User: The target is 4-carboxymuconolactone decarboxylase from Streptomyces.

Target sequence: MSTHPTTEPGSAPDRAGPGDHAGPAAGTGRSDRGSDQGSDWSADWSALTRDIVFDRIWSRPGLTTRERRLVTVALLAASGEEPAARFHLRAGLDEGIDADDFYELVAHTAVYAGWATGGRGIGWLRSVVAGSEVDR

Starting minibinder: MSEEDKKLVEEIEKLVDELEKRVKENKDPLGELSDESTELMIQIMEKLNKAKDNPEVKEKVAGKLEKIAKLLEKSGDIDAHMFVRKVNKFLGR

Folding the sequences together gives this model.
């Protein structure tokens, strides 16, 4: 019995998805009761995220945390990832990056990623700054 | 503790409780969190920054923050791991 195809997250994705096997003993092998697929993949993905993103990339000395924050915000704004962009804007402000520097960043990003993209990014920056000002 | 500090504790605890609920209910197979969870993390970070020099607020919220950080360590979400690092810095770990 071939079974579910949820096993391969590689660059050549499991496009067939996980085919669970077919065979004489159907229905009892990888039942949801027998395996927590989401938990297994989530734990592996979490470890990869920690080990690669933070321990191997963000920790590298070639760019400062400030520079990495700026690159990250620019890329997320360009791709339209609003919650993530706002998260990193919040993180950067907390780390002492001036809101004016983020404005310059977003304006520059707009030149290459589109003017409407810049307008949205400025709005996101304003929303994050407004939250901070209530508490100052 | 001042009334302002009591209000800040209450706000942090409410946000953390809601985040914990969403994290526990999250069914994403890779542990990616919802936009709503990211918004909660943003709001929590803002409140923690206000409380960064306030040991009484830190003491009051530490237990809930430690609990949510443990839950988020199992996430595949990049922002969740960054949030955990911010929480640990706030708690002095």
């Amino acid at each position: 019995m071939s079974t579910h195809p949820t096993t391969e997250p590689g660059s050549a994705p499991d496009r067939a998805g996980p085919g669970d096997h077919a065979g004489p003993a159907a229905g009892t092998g990888r039942s949801d009761r027998g395996s927590d697929q989401g938990s297994d993949w989530s734990a592996d993905w979490s470890a990869l995220t920690r080990d690669i993103v933070f321990d191997r990339i963000w920790s590298r000395p070639g760019l400062t945390t400030r520079e990495r924050r700026l690159v990250t915000v620019a890329l997320l704004a360009a791709s339209g990832e609003e919650p993530a962009a706002r998260f990193h804007l919040r993180a950067g402000l907390d780390e002492g990056i001036d809101a004016d520097d983020f404005y310059e960043l977003v304006a520059h990003t707009a030149v290459y990623a589109g003017w409407a993209t810049g307008g949205r990014g400025i709005g996101w920056l304003r929303s994050v700054v407004a939250g901070s000002e209530v508490d100052r | 503790m001042s009334e302002e500090d009591k209000k800040l504790v209450e706000e942090i605890e409410k946000l953390v409780d809601e985040l914990e609920k969403r994290v526990k209910e999250n069914k994403d197979p890779l542990g990616e969190l919802s936009d709503e969870s990211t918004e909660l993390m943003i709001q929590i970070m803002e409140k923690l920054n206000k409380a960064k020099d306030n040991p009484e607020v830190k003491e009051k919220v530490a237990g809930k923050l430690e609990k949510i950080a443990k839950l988020l360590e199992k996430s595949g979400d990049i922002d969740a791991h960054m949030f955990v690092r911010k929480v640990n810095k706030f708690l002095g770990r």

All structures and binding outcomes here are computer predictions, not measurements.

What happens on mutating the binder's aspartate 35 to tyrosine and histidine 81 to glutamine?

Reply: This variant comes out ahead in the prediction and becomes the parent. Tyr35, in helix 2, touches the target's Pro83 as aspartate does. Gln81, in helix 4, stays against target Thr49 and Phe54 but loses histidine's hydrogen bond to Ser46. These contacts don't explain the gain, and neither mutation can take sole credit.

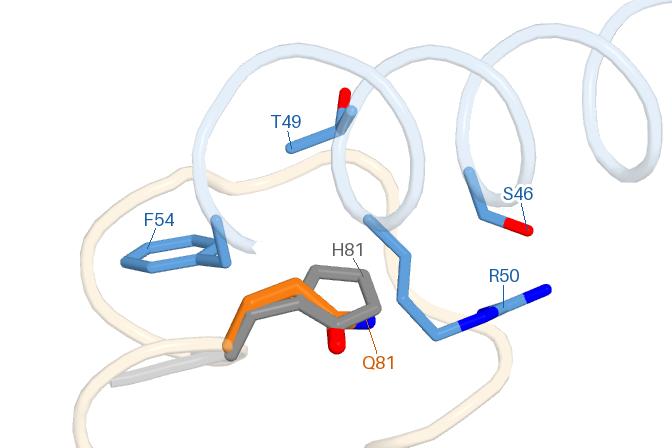
Histidine 81 (gray) to glutamine (orange), with target Ser46, Thr49, Arg50 and Phe54 in blue. Throughout, dashed lines are the polar contacts of just the one model drawn; only those that persist from model to model count as bonds in the text.

User: What about glutamate 39 to glutamine with glutamine 81 to glutamate?

Reply: It falls far behind in the prediction, so the parent stays. No reliable bound arrangement emerges. Neutralizing Glu39 in helix 2 removes a salt bridge to target Arg86, while Glu81 would put a charge beside target Phe54. Either could be costly.

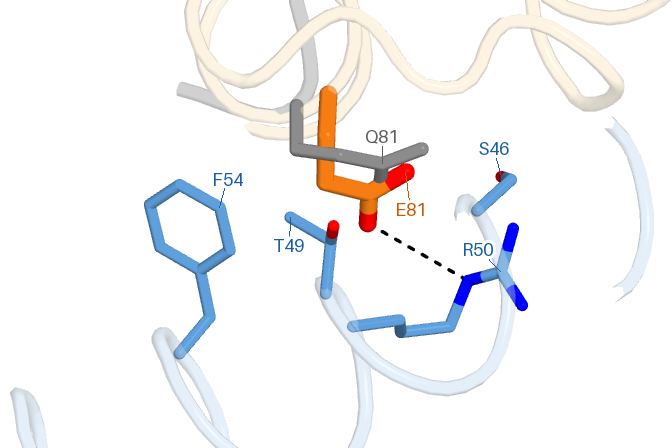
Glutamine 81 to glutamate, with target Ser46, Thr49, Arg50 and Phe54.

User: And glutamate 39 to tryptophan with glutamate 46 to arginine?

Reply: The prediction puts this far behind, and cannot place the binder with confidence. In the parent, these helix 2 glutamates pair with target Arg86 and Arg90. Losing both salt bridges and facing the arginines with another positive charge probably hurts.

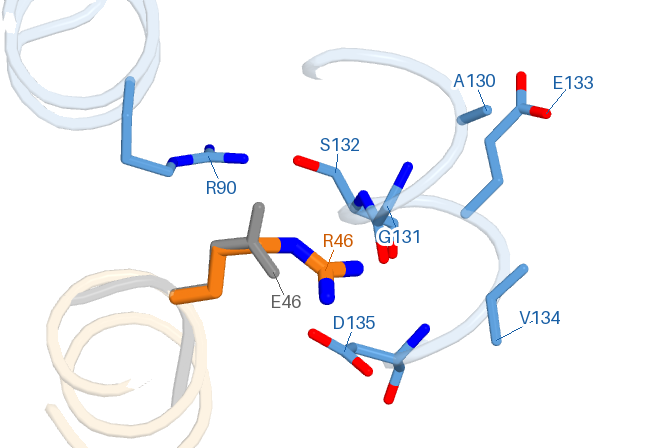
Glutamate 46 to arginine, overlaid on the parent's pose, with target Arg90, Gly131 and Asp135.

User: How does aspartate 79 to glutamate fare?

Reply: It comes out ahead in the prediction and is carried forward. This helix 4 residue keeps its contacts with target Ala84 and Phe87 and its hydrogen bond to His88, and now also rests against that histidine. The extra methylene seems to give the same charge a snugger fit.

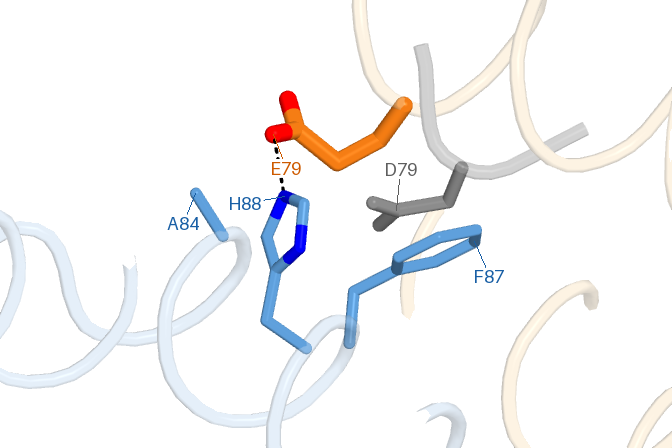
Aspartate 79 to glutamate, with target Ala84, Phe87 and His88.

User: What about proline 29 to histidine with glutamate 79 to isoleucine?

Reply: That pair lands far behind in the prediction, with no dependable pose. The parent's loop residue Pro29 lies against target Trp41, and isoleucine cannot reproduce Glu79's hydrogen bond to target His88. Either change might be responsible.

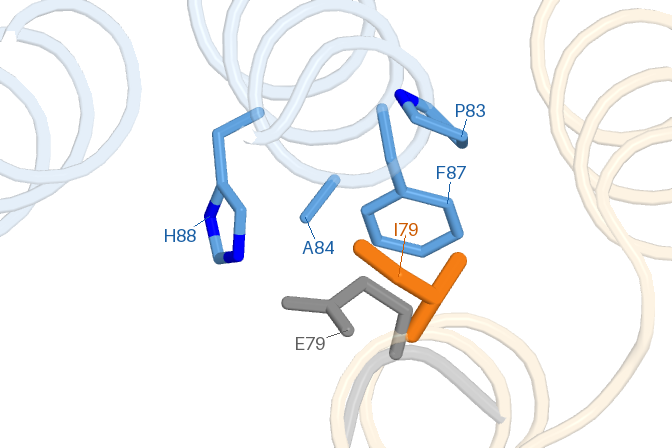
Glutamate 79 to isoleucine, overlaid on the parent's pose, with target Ala84, Phe87 and His88.

User: And glutamate 59 to lysine?

Reply: It comes out level in the prediction and is not kept. Neither side chain at this helix 3 position steadily touches the target, which probably explains why the charge reversal is tolerated.

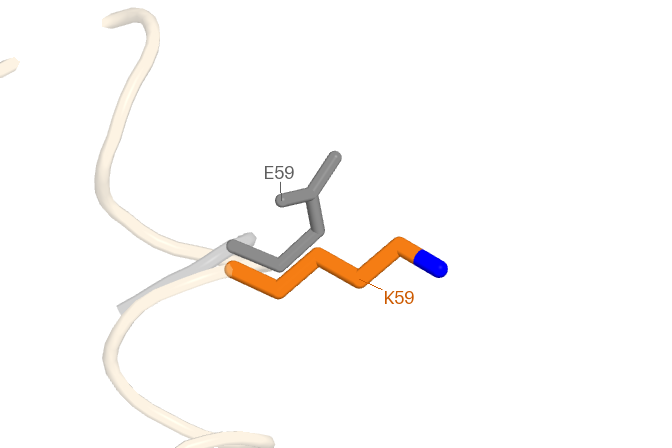
Glutamate 59 to lysine, with no target residue close enough to draw.

User: What do aspartate 28 to alanine and glutamate 46 to alanine do?

Reply: Together they come out ahead in the prediction, giving a new parent. Loop position 28 has no lasting target contact either way. Ala46 still touches target Arg90 but gives up Gly131 and Ser132, including a hydrogen bond to the latter's backbone, and the pose shifts. A smaller side chain may let helix 2 settle better, though the two effects are not separated.

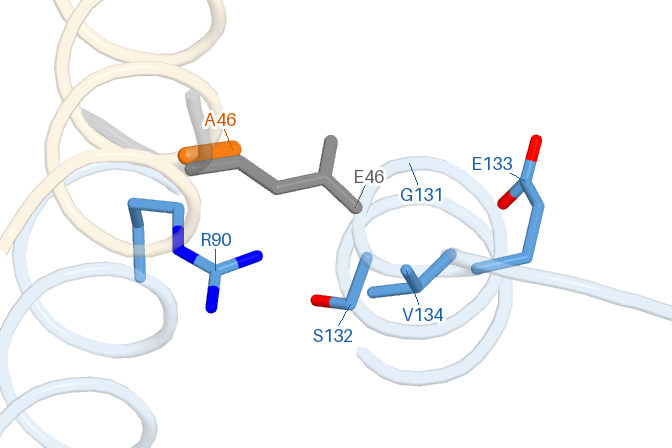
Glutamate 46 to alanine, with target Arg90, Gly131 and Ser132.

User: How about lysine 86 to phenylalanine?

Reply: In the prediction it falls behind. Lys86, in helix 4, touches target Ala91 and forms a salt bridge with Glu95, whereas phenylalanine only meets Asp94. The bridge appears to be worth the lysine's closeness to the target's positive Arg69.

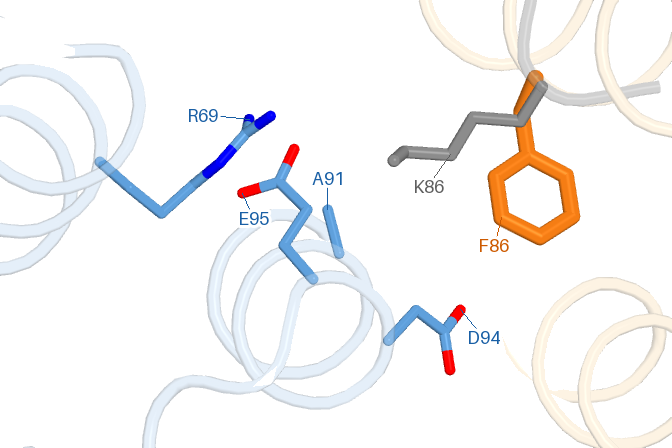
Lysine 86 to phenylalanine, with target Arg69, Ala91, Asp94 and Glu95.

User: And serine 37 to alanine with aspartate 53 to asparagine?

Reply: The prediction has this even with the parent, which stays. Position 37 in helix 2 and position 53 in a loop make no persistent target contact before or after.

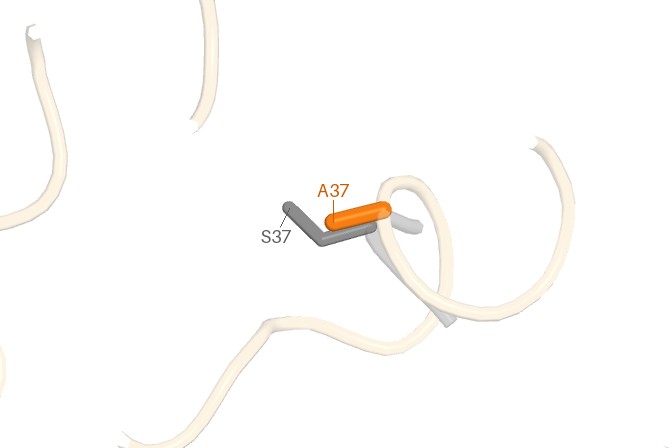
Serine 37 to alanine, with no target residue in drawing range.

User: What about tyrosine 35 to aspartate with aspartate 53 to asparagine?

Reply: It ties in the prediction, and neither mutation is kept. Tyr35 touches target Glu82 and Pro83, while aspartate reaches only Pro83, so the extra contact seems dispensable. The binder's Asn53 remains off the interface.

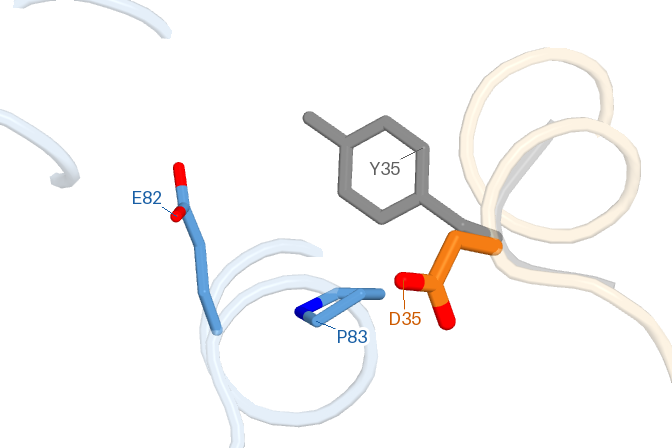
Tyrosine 35 to aspartate, with target Glu82 and Pro83.

User: And serine 37 to alanine with lysine 86 to phenylalanine?

Reply: This comes out behind in the prediction. Phe86 again trades target Ala91 and the Glu95 salt bridge for contact with Asp94. Since it trails on its own too, and Ala37 makes no steady contact, losing the lysine is the likely cause.

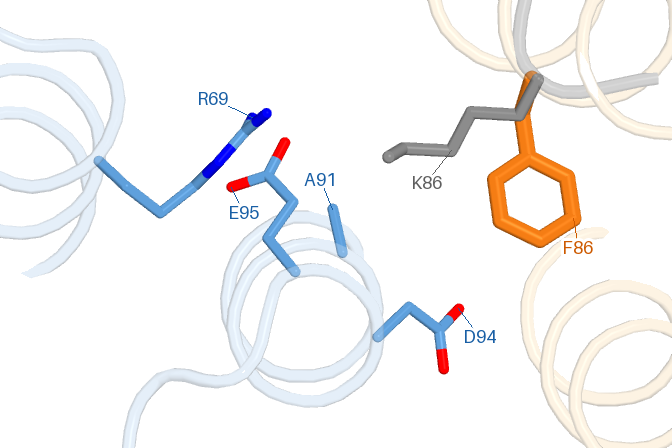
Lysine 86 to phenylalanine, beside target Arg69, Ala91, Asp94 and Glu95.

User: What if lysine 86 to phenylalanine accompanies asparagine 88 to leucine?

Reply: The variant drops far behind in the prediction, without a trustworthy pose. Phenylalanine cannot pair with target Glu95, but Asn88 in helix 4 has no steady target contact, so the contacts leave the larger drop unexplained.

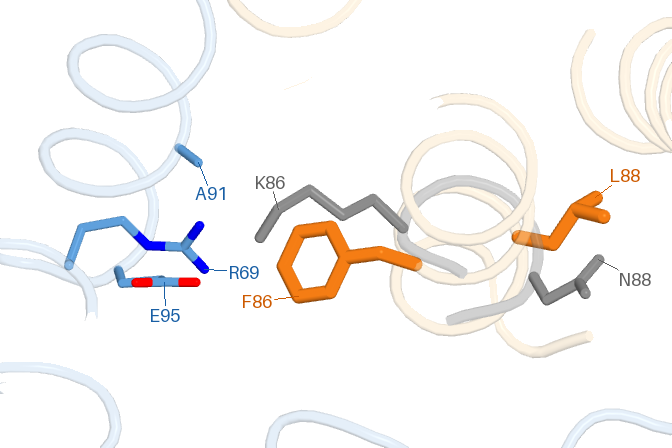
Lysine 86 to phenylalanine and asparagine 88 to leucine, overlaid on the parent's pose, with target Arg69, Ala91 and Glu95.

User: How do methionine 41 to tryptophan and serine 75 to threonine fare?

Reply: They come out behind in the prediction. Trp41 in the binder's helix 2 still touches target Phe87, and loop residue Thr75 keeps the backbone hydrogen bond to target Ser46. Elsewhere, contacts form with target Pro83 and Val128, but binder Leu30 loses target Trp45 and binder Thr38 loses Phe87. Added bulk at either position may disturb neighboring packing.

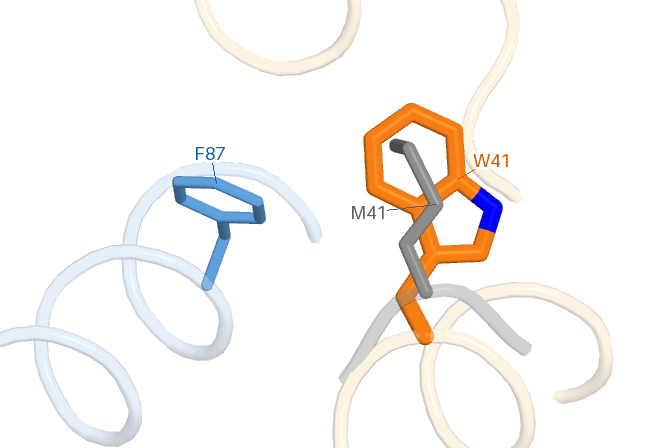
Methionine 41 to tryptophan, with target Phe87.

User: What about glutamate 79 to aspartate with lysine 86 to tyrosine?

Reply: The prediction leaves it far behind. Asp79 keeps the hydrogen bond to target His88, but both it and binder Met82 stop packing against that ring. Tyr86 hydrogen-bonds to target Asp94 in place of the Glu95 salt bridge. Undoing an earlier gain probably compounds the loss of the lysine.

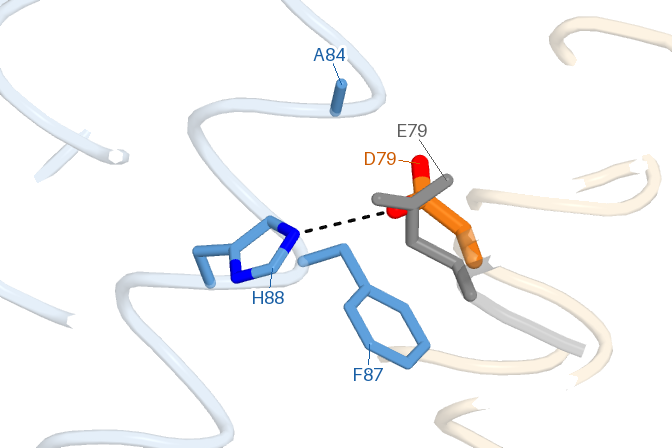
Glutamate 79 to aspartate, with target Ala84, Phe87 and His88.

User: And serine 75 to tyrosine with glutamine 81 to glutamate?

Reply: This comes out far behind in the prediction. In the current parent, Gln81 hydrogen-bonds to target Ser46, including its backbone. Glutamate gains a salt bridge to target Arg50 but loses those bonds and the Thr49 contact. Tyr75 keeps its backbone bond to Ser46, while binder Leu30 loses target Trp45. Both Glu81 variants trail badly, suggesting that glutamine's ability to donate hydrogen bonds matters, though neither isolates it.

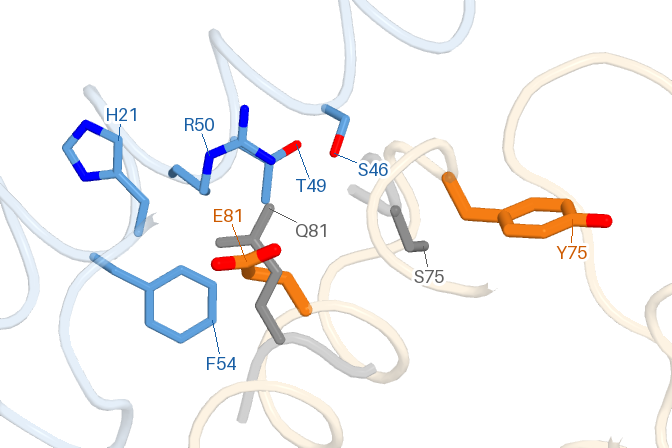
Glutamine 81 to glutamate and serine 75 to tyrosine, with target Ser46, Thr49, Arg50 and Phe54.

User: How about tyrosine 35 to isoleucine with alanine 46 to glutamine?

Reply: It ends up behind in the prediction. Ile35 keeps target Pro83 but loses Glu82. Gln46 retains target Arg90 and adds a hydrogen bond to the backbone of Gly131, yet the pose shifts and binder Met45 loses target Ala91. That fits a preference for a small residue at 46, although isoleucine may contribute.

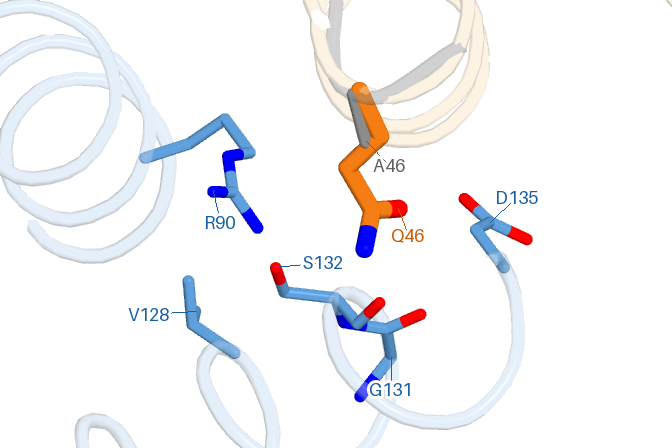
Alanine 46 to glutamine, with target Arg90, Gly131 and Ser132.

User: What does tyrosine 35 to aspartate do alone?

Reply: It comes out level in the prediction, so Tyr35 stays. Aspartate keeps target Pro83 and loses Glu82, while binder Gln81 loses target Thr49 and its bond to the Ser46 backbone, apparently at little cost. This hints that the first variant's gain owes more to Gln81, though the parent has since changed.

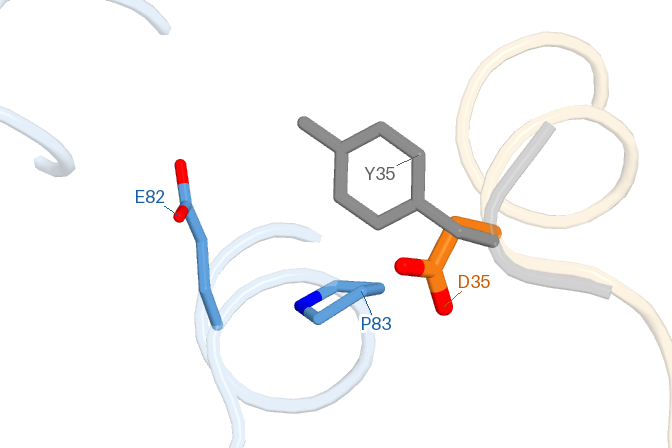
Tyrosine 35 to aspartate, beside target Glu82 and Pro83.

User: And glycine 76 to tyrosine?

Reply: The prediction places it behind. This loop glycine's backbone hydrogen-bonds to target Thr49. Tyrosine loses that bond and lies against target Ser42 and Trp45, while binder Leu30 and Thr38 lose target Trp45 and Phe87, respectively. The ring may keep the loop from approaching closely.

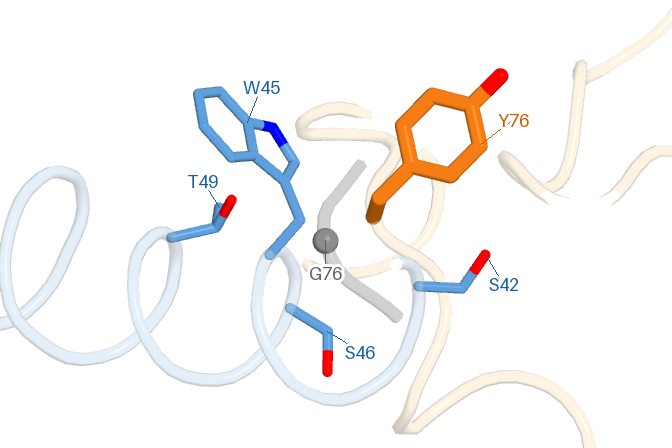
Glycine 76 to tyrosine, with target Ser42, Trp45, Ser46 and Thr49.

User: Which design is best overall, and what does this target want?

Reply: The best carries aspartate 28 to alanine, aspartate 35 to tyrosine, glutamate 46 to alanine, aspartate 79 to glutamate and histidine 81 to glutamine. It comes out far ahead of the start in the prediction, with a confidently modelled interface.

Final sequence: MSEEDKKLVEEIEKLVDELEKRVKENKAPLGELSYESTELMIQIMAKLNKAKDNPEVKEKVAGKLEKIAKLLEKSGDIEAQMFVRKVNKFLGR

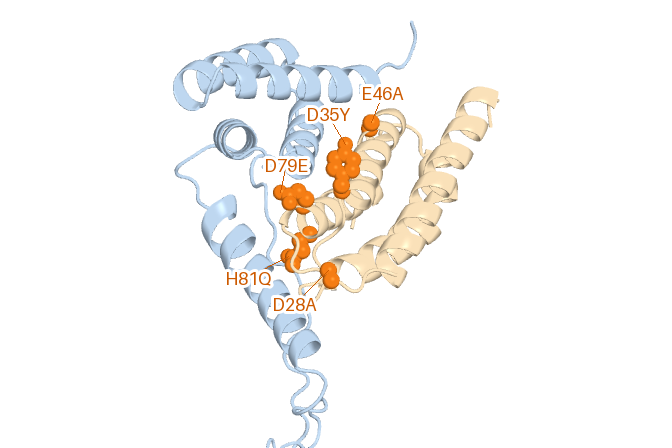
The final complex, with the target pale blue, the binder pale orange and mutated side chains as orange spheres.

The predictions favor a largely nonpolar center on helices 2 and 4. Binder Thr38, Met41, Ile42, Met45, Met82 and Phe83 surround target Phe87, while Ile78 and Met82 cover target Phe54. From a loop, Leu30 meets target Trp41 and Trp45.

Around that center they favor matched polar groups: glutamate at 79 for target His88, lysine at 86 for target Glu95 and, less certainly, glutamine at 81 for target Ser46 and glutamate at 39 for target Arg86. Small residues appear to suit 76 and probably 46, while 35 accepts tyrosine or aspartate.

They disfavor aromatic rings at 76 and 86 and shortening Glu79. On the evidence of paired mutations only, they also caution against glutamate at 81, tryptophan at 41 and long side chains at 46.